# Reading a nanobody interface against a DUF4404 protein

The starting design is a nanobody (VHH) that sits against a mostly helical surface of a DUF4404 family protein from a Chloroflexota bacterium.

Target: MNKQQLHEKLEQLHAELQQAQTVDAGERELLRSLMKDIQELLDRPGDASAHQYHSLGERLSAALLRFELSHPALTASIAQAIDGLNRIGI

Starting nanobody: QVQLAESGGGLVQPGGSLRLSCSASGGTSGILSMGWYRQAPGKQRELVASIIINDPHLTNYADSVKGRFTISRDNVEKRVYLEMNNLKPEDTAVYYCNALRNAKYYWGQGTQVTVSS

The two are predicted to dock like this:
Amino acid sequence: MNKQQLHEKLEQLHAELQQAQTVDAGERELLRSLMKDIQELLDRPGDASAHQYHSLGERLSAALLRFELSHPALTASIAQAIDGLNRIGI
Amino acid sequence: QVQLAESGGGLVQPGGSLRLSCSASGGTSGILSMGWYRQAPGKQRELVASIIINDPHLTNYADSVKGRFTISRDNVEKRVYLEMNNLKPEDTAVYYCNALRNAKYYWGQGTQVTVSS
């Protein structure tokens, strides 16, 4: 809904990504990249640009499709983060 | 609350083509993704293809169908297609449409695809 609620969802997602077990190099790199982007937004919550939010949304959507079977516990958190990012654009 | 209706299954010879269609109705606002899974007898249900509804260039495919199958979205309705080309006996399965809305999956009843050998 708002930036505070979105950042809380992003903190939850970051913790879940940290605990995910990966099975290939592509998944590992995707997780590493997502965690980096999330951490950068969380380190400076008042300074994030619209481009950073949009870019994270695109990468989360790609991750959602990639992890749909291999990491089903992540799907709900990723979907909630995407929904939150889309609401900020309203 | 999302209802999914599949169509387009049937019997086809190896090397043939089929097009599956899935329409979503009911509470379709907020659908994030739609996709196709399949299940052959004695096997686990597996992802075939998926697409992000509001960003339809974002797609994913199982390795076994890449280059042969294409998922796409209708511009007007919450409807997706699976174009299946160069079908093989190994593609024989019940194909299920799914949708992800509000972090919950919804499933269709499935449509049978049979590739005779």

Numbering is sequential along each chain, not an antibody scheme. All structures and outcomes here are computed, with no experimental check.

The binder's CDR1 and CDR3 cover target Leu64, Ala76, Ala79 and Ile82, while CDR2 lies over Ser61 and Leu65 and the framework reaches Leu69. Binder Ser50 and Tyr105 hydrogen-bond to target Glu68. Each step mutates the template, meaning the best design so far.

## 1. Ile51Asn and Ala103Val

CDR2's Ile51 grazes target Leu65, and CDR3's Ala103 rests on target Ala76. Bottom line on the pair: much poorer predicted binding. No reliable pose emerges. Asparagine may disturb the nanobody's hydrophobic interior, or valine may crowd the helix.

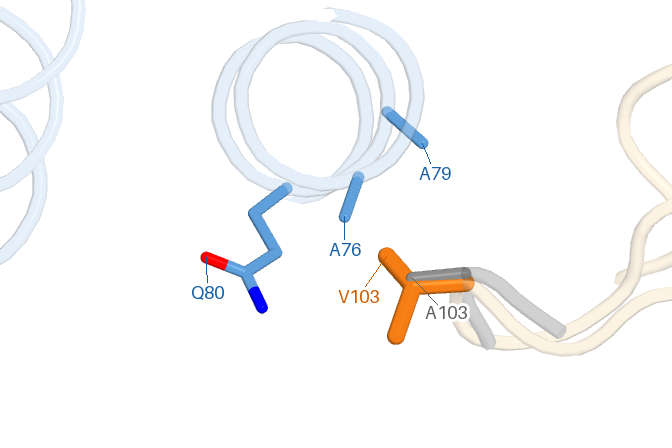
Ala103Val, overlaid on the template's pose, near target Ala76, Ala79 and Gln80 (old side chain gray, new orange, target blue). Throughout, dashed lines are the polar contacts of just the one model drawn; the discussion ignores those that don't recur across predictions.

## 2. Ser33Tyr

Ser33, in CDR1, only brushes target Leu65 and Glu68. Ser33Tyr is expected to improve binding, and it becomes the template.

Tyrosine lies against both residues and hydrogen-bonds to Glu68. Binder Asn60 also gains a bond to Glu68, though Leu100 loses target Leu64. The ring probably fills space that serine leaves empty, while its hydroxyl suits the carboxylate.

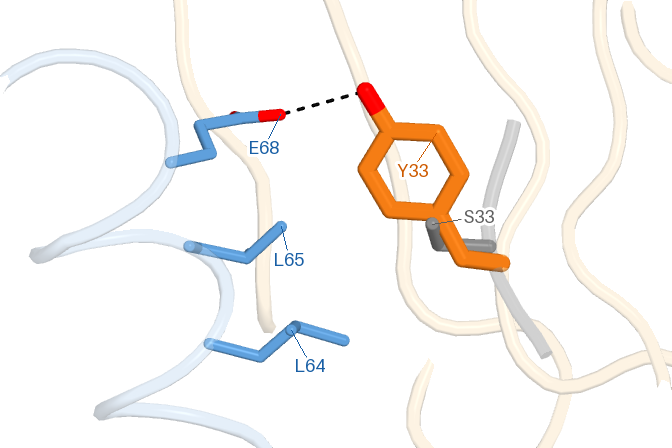
Ser33Tyr with target Leu64, Leu65 and Glu68.

## 3. Asn54Phe and Asp55Arg

In CDR2, Asn54 has no steady partner, and Asp55 sits near the like-charged target Glu58. Predicted binding improves after these mutations, and both enter the template.

Arg55 lies along target Gly57 and Glu58, forming a salt bridge with the latter, while Phe54 just reaches Asn86. Binder His57 now hydrogen-bonds to Glu58, and Leu100 regains Leu64. Relieving charge repulsion is a plausible explanation, though the mutations are not separated.

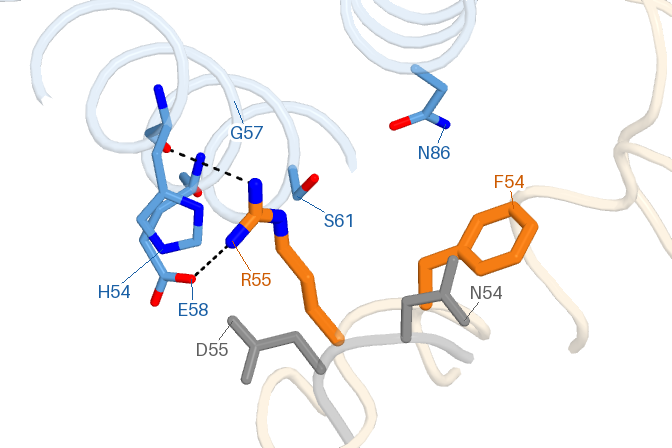
Asp55Arg and Asn54Phe with target Gly57, Glu58 and Asn86.

## 4. Ser50Lys and His57Lys

These CDR2 residues hydrogen-bond to target acids, Ser50 to Glu68 and His57 to Glu58. The variant is modelled to associate far less readily than the template, and it has no dependable pose. Lysine offers the complementary charge, but may be too long for serine's spot. Either mutation could be responsible.

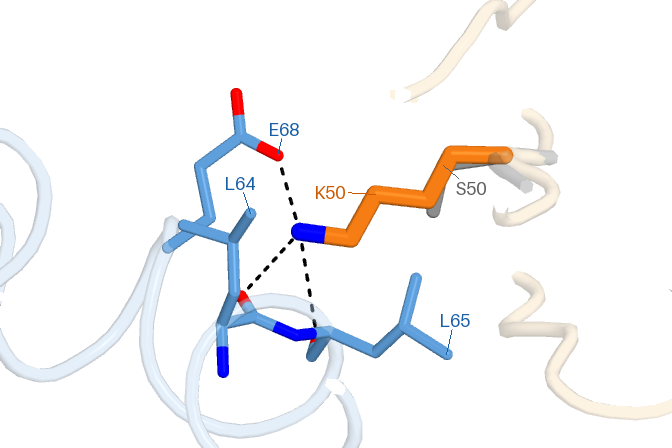
Ser50Lys with target Leu64, Leu65 and Glu68.

## 5. Leu100Tyr

CDR3's Leu100 contacts target Leu64. The Leu100Tyr variant is predicted to engage the target much less strongly than the template does.

Tyrosine sits on target Thr75 and Ala79 instead. Binder Tyr37 and Tyr105 pick up contacts around Leu69, but Tyr33 loses its bond to Glu68, Leu47 leaves Leu69, and Ala103 leaves Ala76. The larger ring seems to shift the whole interface.

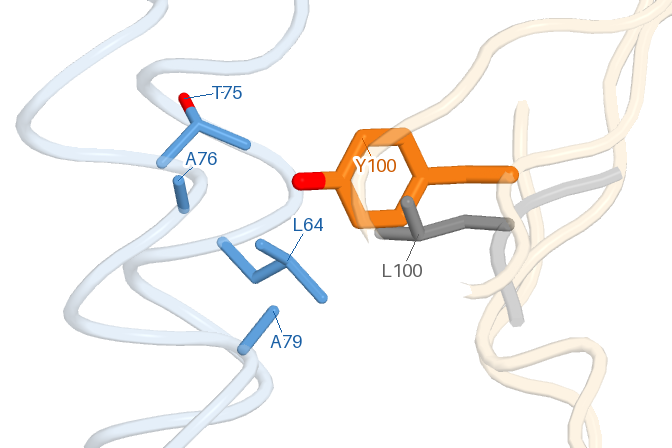
Leu100Tyr with target Leu64, Thr75 and Ala79.

## 6. Thr59Val and Ala103Pro

CDR2's Thr59 skims target Leu65, while Ala103 sits on Ala76. Bottom line on this combination: poorer predicted binding.

Val59 skims Leu65 as before, but Pro103 has no steady contact. New contacts from binder Leu32 to Asp83 and Asn102 to Ala79 apparently fail to compensate. Proline may reshape CDR3, although this step cannot assign the cause.

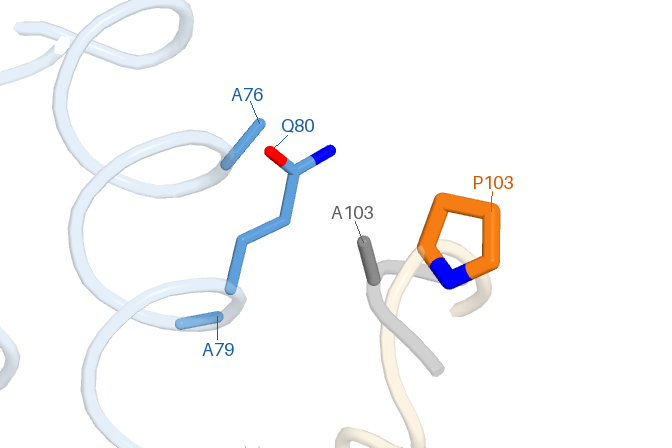
Ala103Pro with target Ala76, Ala79 and Gln80.

## 7. Arg55Phe and Leu58Ile

Arg55 pairs with target Glu58, and its CDR2 neighbor Leu58 covers target Ser61 and Ala62. Together, the mutations are expected to weaken binding sharply.

Phe55 meets His54, Gly57 and Glu58, and Ile58 extends its contacts to Glu58 and Leu65. The salt bridge is gone, however, and binder Leu47 leaves Leu69. Covering a carboxylate with nonpolar groups may cost more than the extra packing returns.

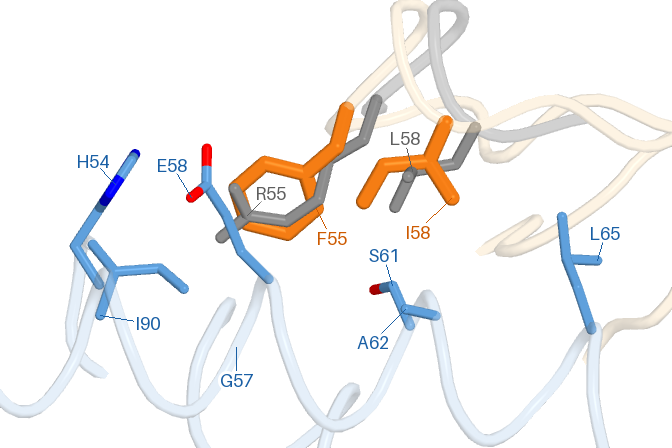
Arg55Phe and Leu58Ile with target His54, Glu58, Ser61, Ala62 and Leu65.

## 8. Ala103Leu

Ala103 sets its methyl group against target Ala76. With leucine there, predicted binding is reduced.

Leu103 contacts Ala79 and Gln80 instead, and binder Leu100 loses Leu64. This suggests a close fit with room for little beyond alanine, consistent with the valine and proline variants.

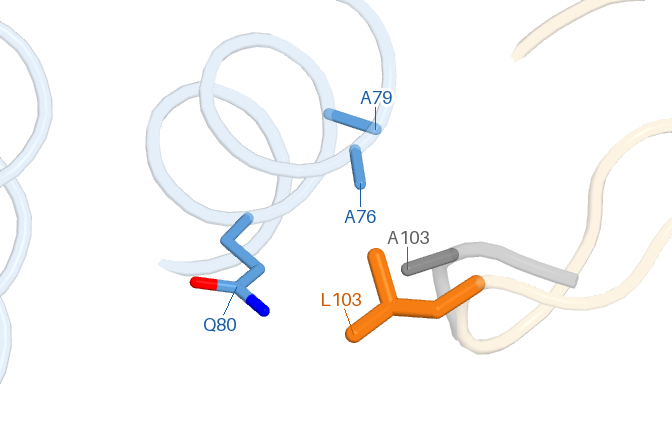
Ala103Leu with target Ala76, Ala79 and Gln80.

## 9. Arg55Pro

Arg55 runs past target Gly57 to its salt bridge with Glu58. The proline variant is computed to associate far less readily than the template and cannot be placed with confidence. Proline removes both the polar side chain and the backbone NH, and it may distort CDR2.

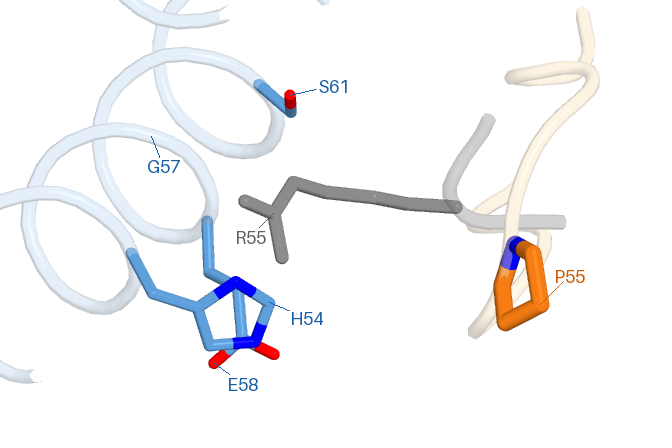
Arg55Pro with target Gly57, Glu58 and Ser61.

## 10. Thr59Val

Thr59 makes only glancing contact with target Leu65. This variant is predicted to engage the target about as strongly as the template, which stays unchanged.

Valine keeps the same light touch, so the hydroxyl seems dispensable. That points to Ala103Pro as the likelier problem in step 6.

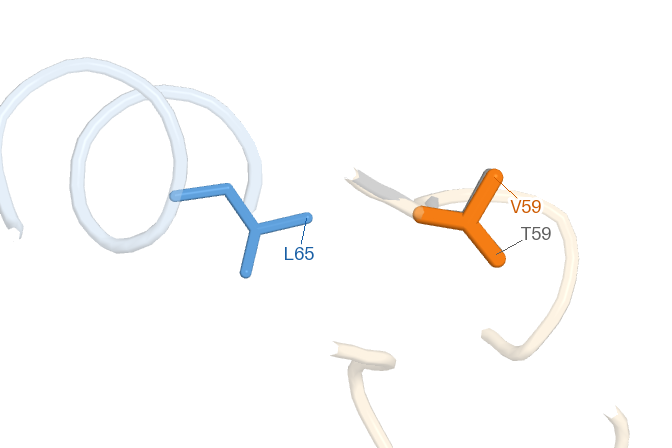
Thr59Val beside target Leu65.

## 11. Arg55Gln and His57Arg

Both old residues engage target Glu58, Arg55 by salt bridge and His57 by hydrogen bond. Bottom line on these two: predicted binding is essentially unaffected, and the template stands.

Gln55 leans on Glu58 and hydrogen-bonds to Ser61, while Arg57 finds no steady partner. Binder Asn60 bonds to the Leu65 backbone, and Ala103 reaches Gln80. The salt bridge therefore looks replaceable, at least in this pairing.

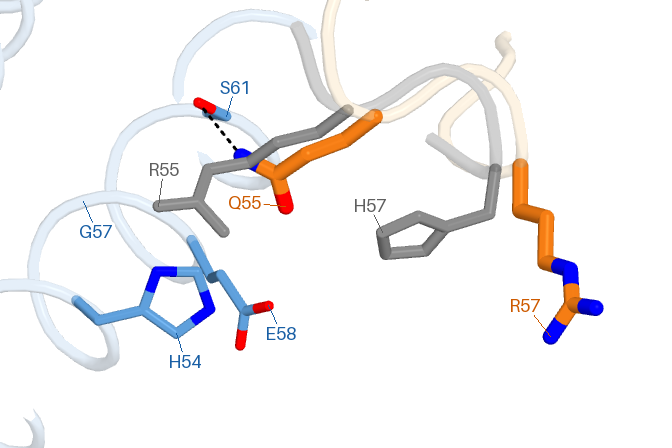
Arg55Gln and His57Arg with target Glu58 and Ser61.

## 12. Ile52Leu and Phe54Val

CDR2's Ile52 nestles against target Ser61, Leu64 and Leu65, whereas Phe54 hardly reaches Asn86. These mutations are expected to weaken binding greatly, and no trustworthy pose remains. Leucine's different branching may fit the patch poorly, but an effect of Val54 cannot be excluded.

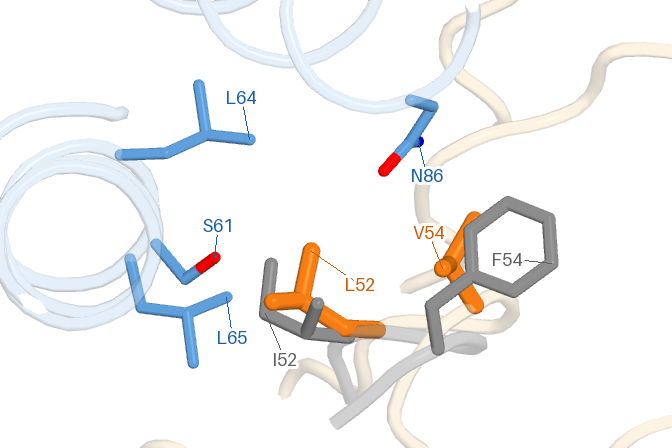
Ile52Leu and Phe54Val with target Ser61, Leu64, Leu65 and Asn86.

## 13. Leu100Ala and Asn102Ile

In CDR3, Leu100 meets target Leu64, and Asn102 brushes Asp83 and Arg87. Predicted binding after this pair is greatly reduced, with the pose left uncertain. Alanine could leave a hydrophobic gap, and isoleucine could be a poor neighbor for charged residues.

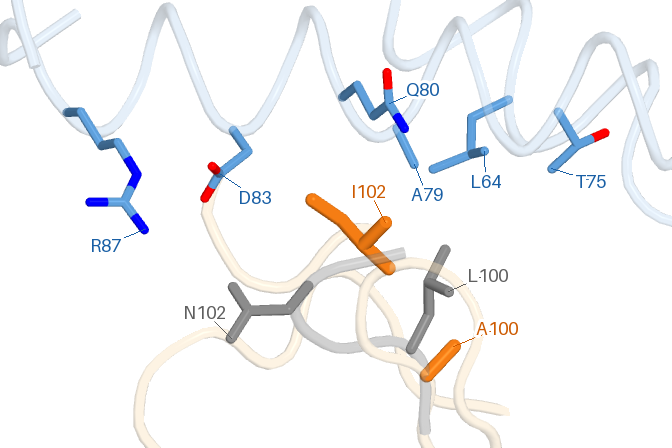
Leu100Ala and Asn102Ile with target Leu64, Asp83 and Arg87.

## 14. Tyr33Val and Ile52Pro

Tyr33 and Ile52 share target Leu64 and Leu65, and Tyr33 also bonds to Glu68. The variant is modelled to associate far less readily than the template, with no convincing placement. Both replacements probably strip away central packing, and valine cannot supply the hydrogen bond.

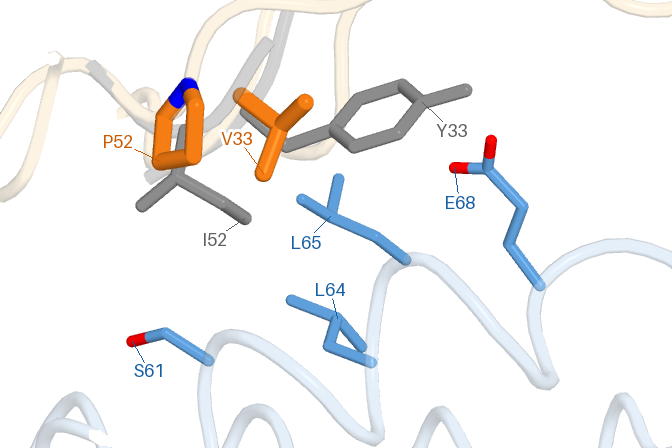
Tyr33Val and Ile52Pro with target Ser61, Leu64, Leu65 and Glu68.

## 15. Gly30Ser and Tyr105Phe

CDR1's Gly30 grazes target Asp83, and CDR3's Tyr105 now rests on Thr75 without its original bond to Glu68. This variant is predicted to engage the target more strongly, so both mutations join the template.

Phe105 keeps Thr75, and Ser30 has no steady contact, so the contacts do not explain the gain. Shedding an unused hydroxyl or stiffening CDR1 might contribute.

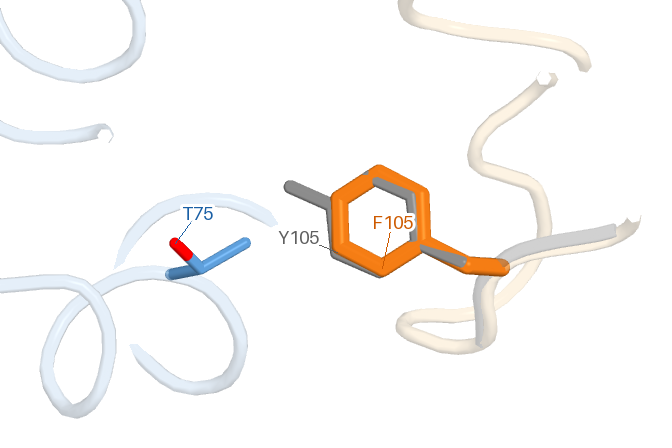
Tyr105Phe beside target Thr75.

## 16. Ile52His

Ile52 fits against target Ser61, Leu64 and Leu65. Bottom line on Ile52His: much poorer predicted binding, without a reliable pose. A flat, polar ring probably suits this leucine patch badly. Taken with the leucine and proline variants, this suggests that shape matters alongside hydrophobicity.

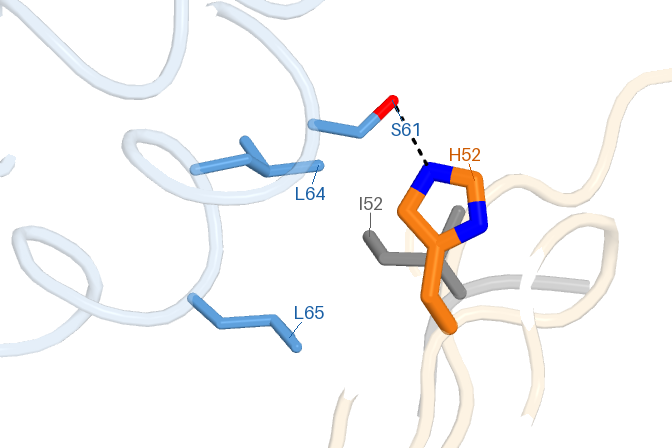
Ile52His with target Ser61, Leu64 and Leu65.

## What this target wants

The best design comes from step 15 and carries Gly30Ser, Ser33Tyr, Asn54Phe, Asp55Arg and Tyr105Phe. Its modelled interface is confident, and its predicted binding is far better than the starting design's.

Final nanobody: QVQLAESGGGLVQPGGSLRLSCSASGGTSSILYMGWYRQAPGKQRELVASIIIFRPHLTNYADSVKGRFTISRDNVEKRVYLEMNNLKPEDTAVYYCNALRNAKFYWGQGTQVTVSS

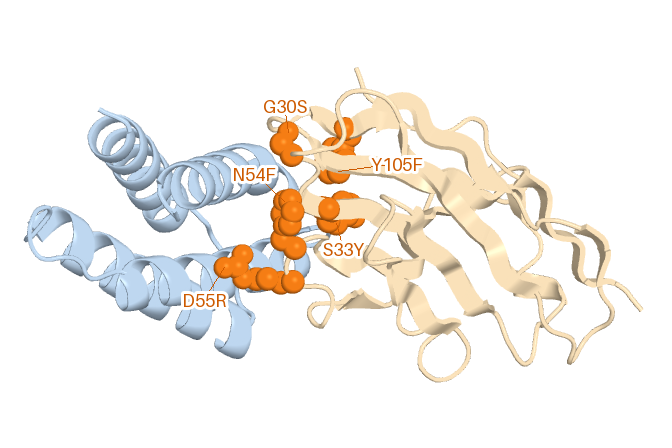
The final complex, with the target pale blue, the binder pale orange and mutated side chains as orange spheres.

The predictions favor close-fitting hydrophobic coverage of target Leu64 and Leu65 by binder Tyr33, Ile52 and Leu100. Target Glu68 takes neutral hydrogen-bond donors from Tyr33, Ser50 and Asn60. Near target Glu58, binder position 55 does best with a long polar side chain, either arginine or, alongside Arg57, glutamine.

Around this core, the favored design keeps a small Ala103 against target Ala76 and an aromatic Phe105 on Thr75. Binder Leu32 covers Ala79 and Ile82, Leu47 covers Leu69, and Leu58 covers Ser61 and Ala62. Position 59 accepts threonine or valine.

The predictions argue against extra bulk at binder positions 100 and 103, replacing Ile52, and proline at 55. More tentatively, since these were only compared in pairs, they disfavor an acid or phenylalanine at 55 and lysines at 50 and 57.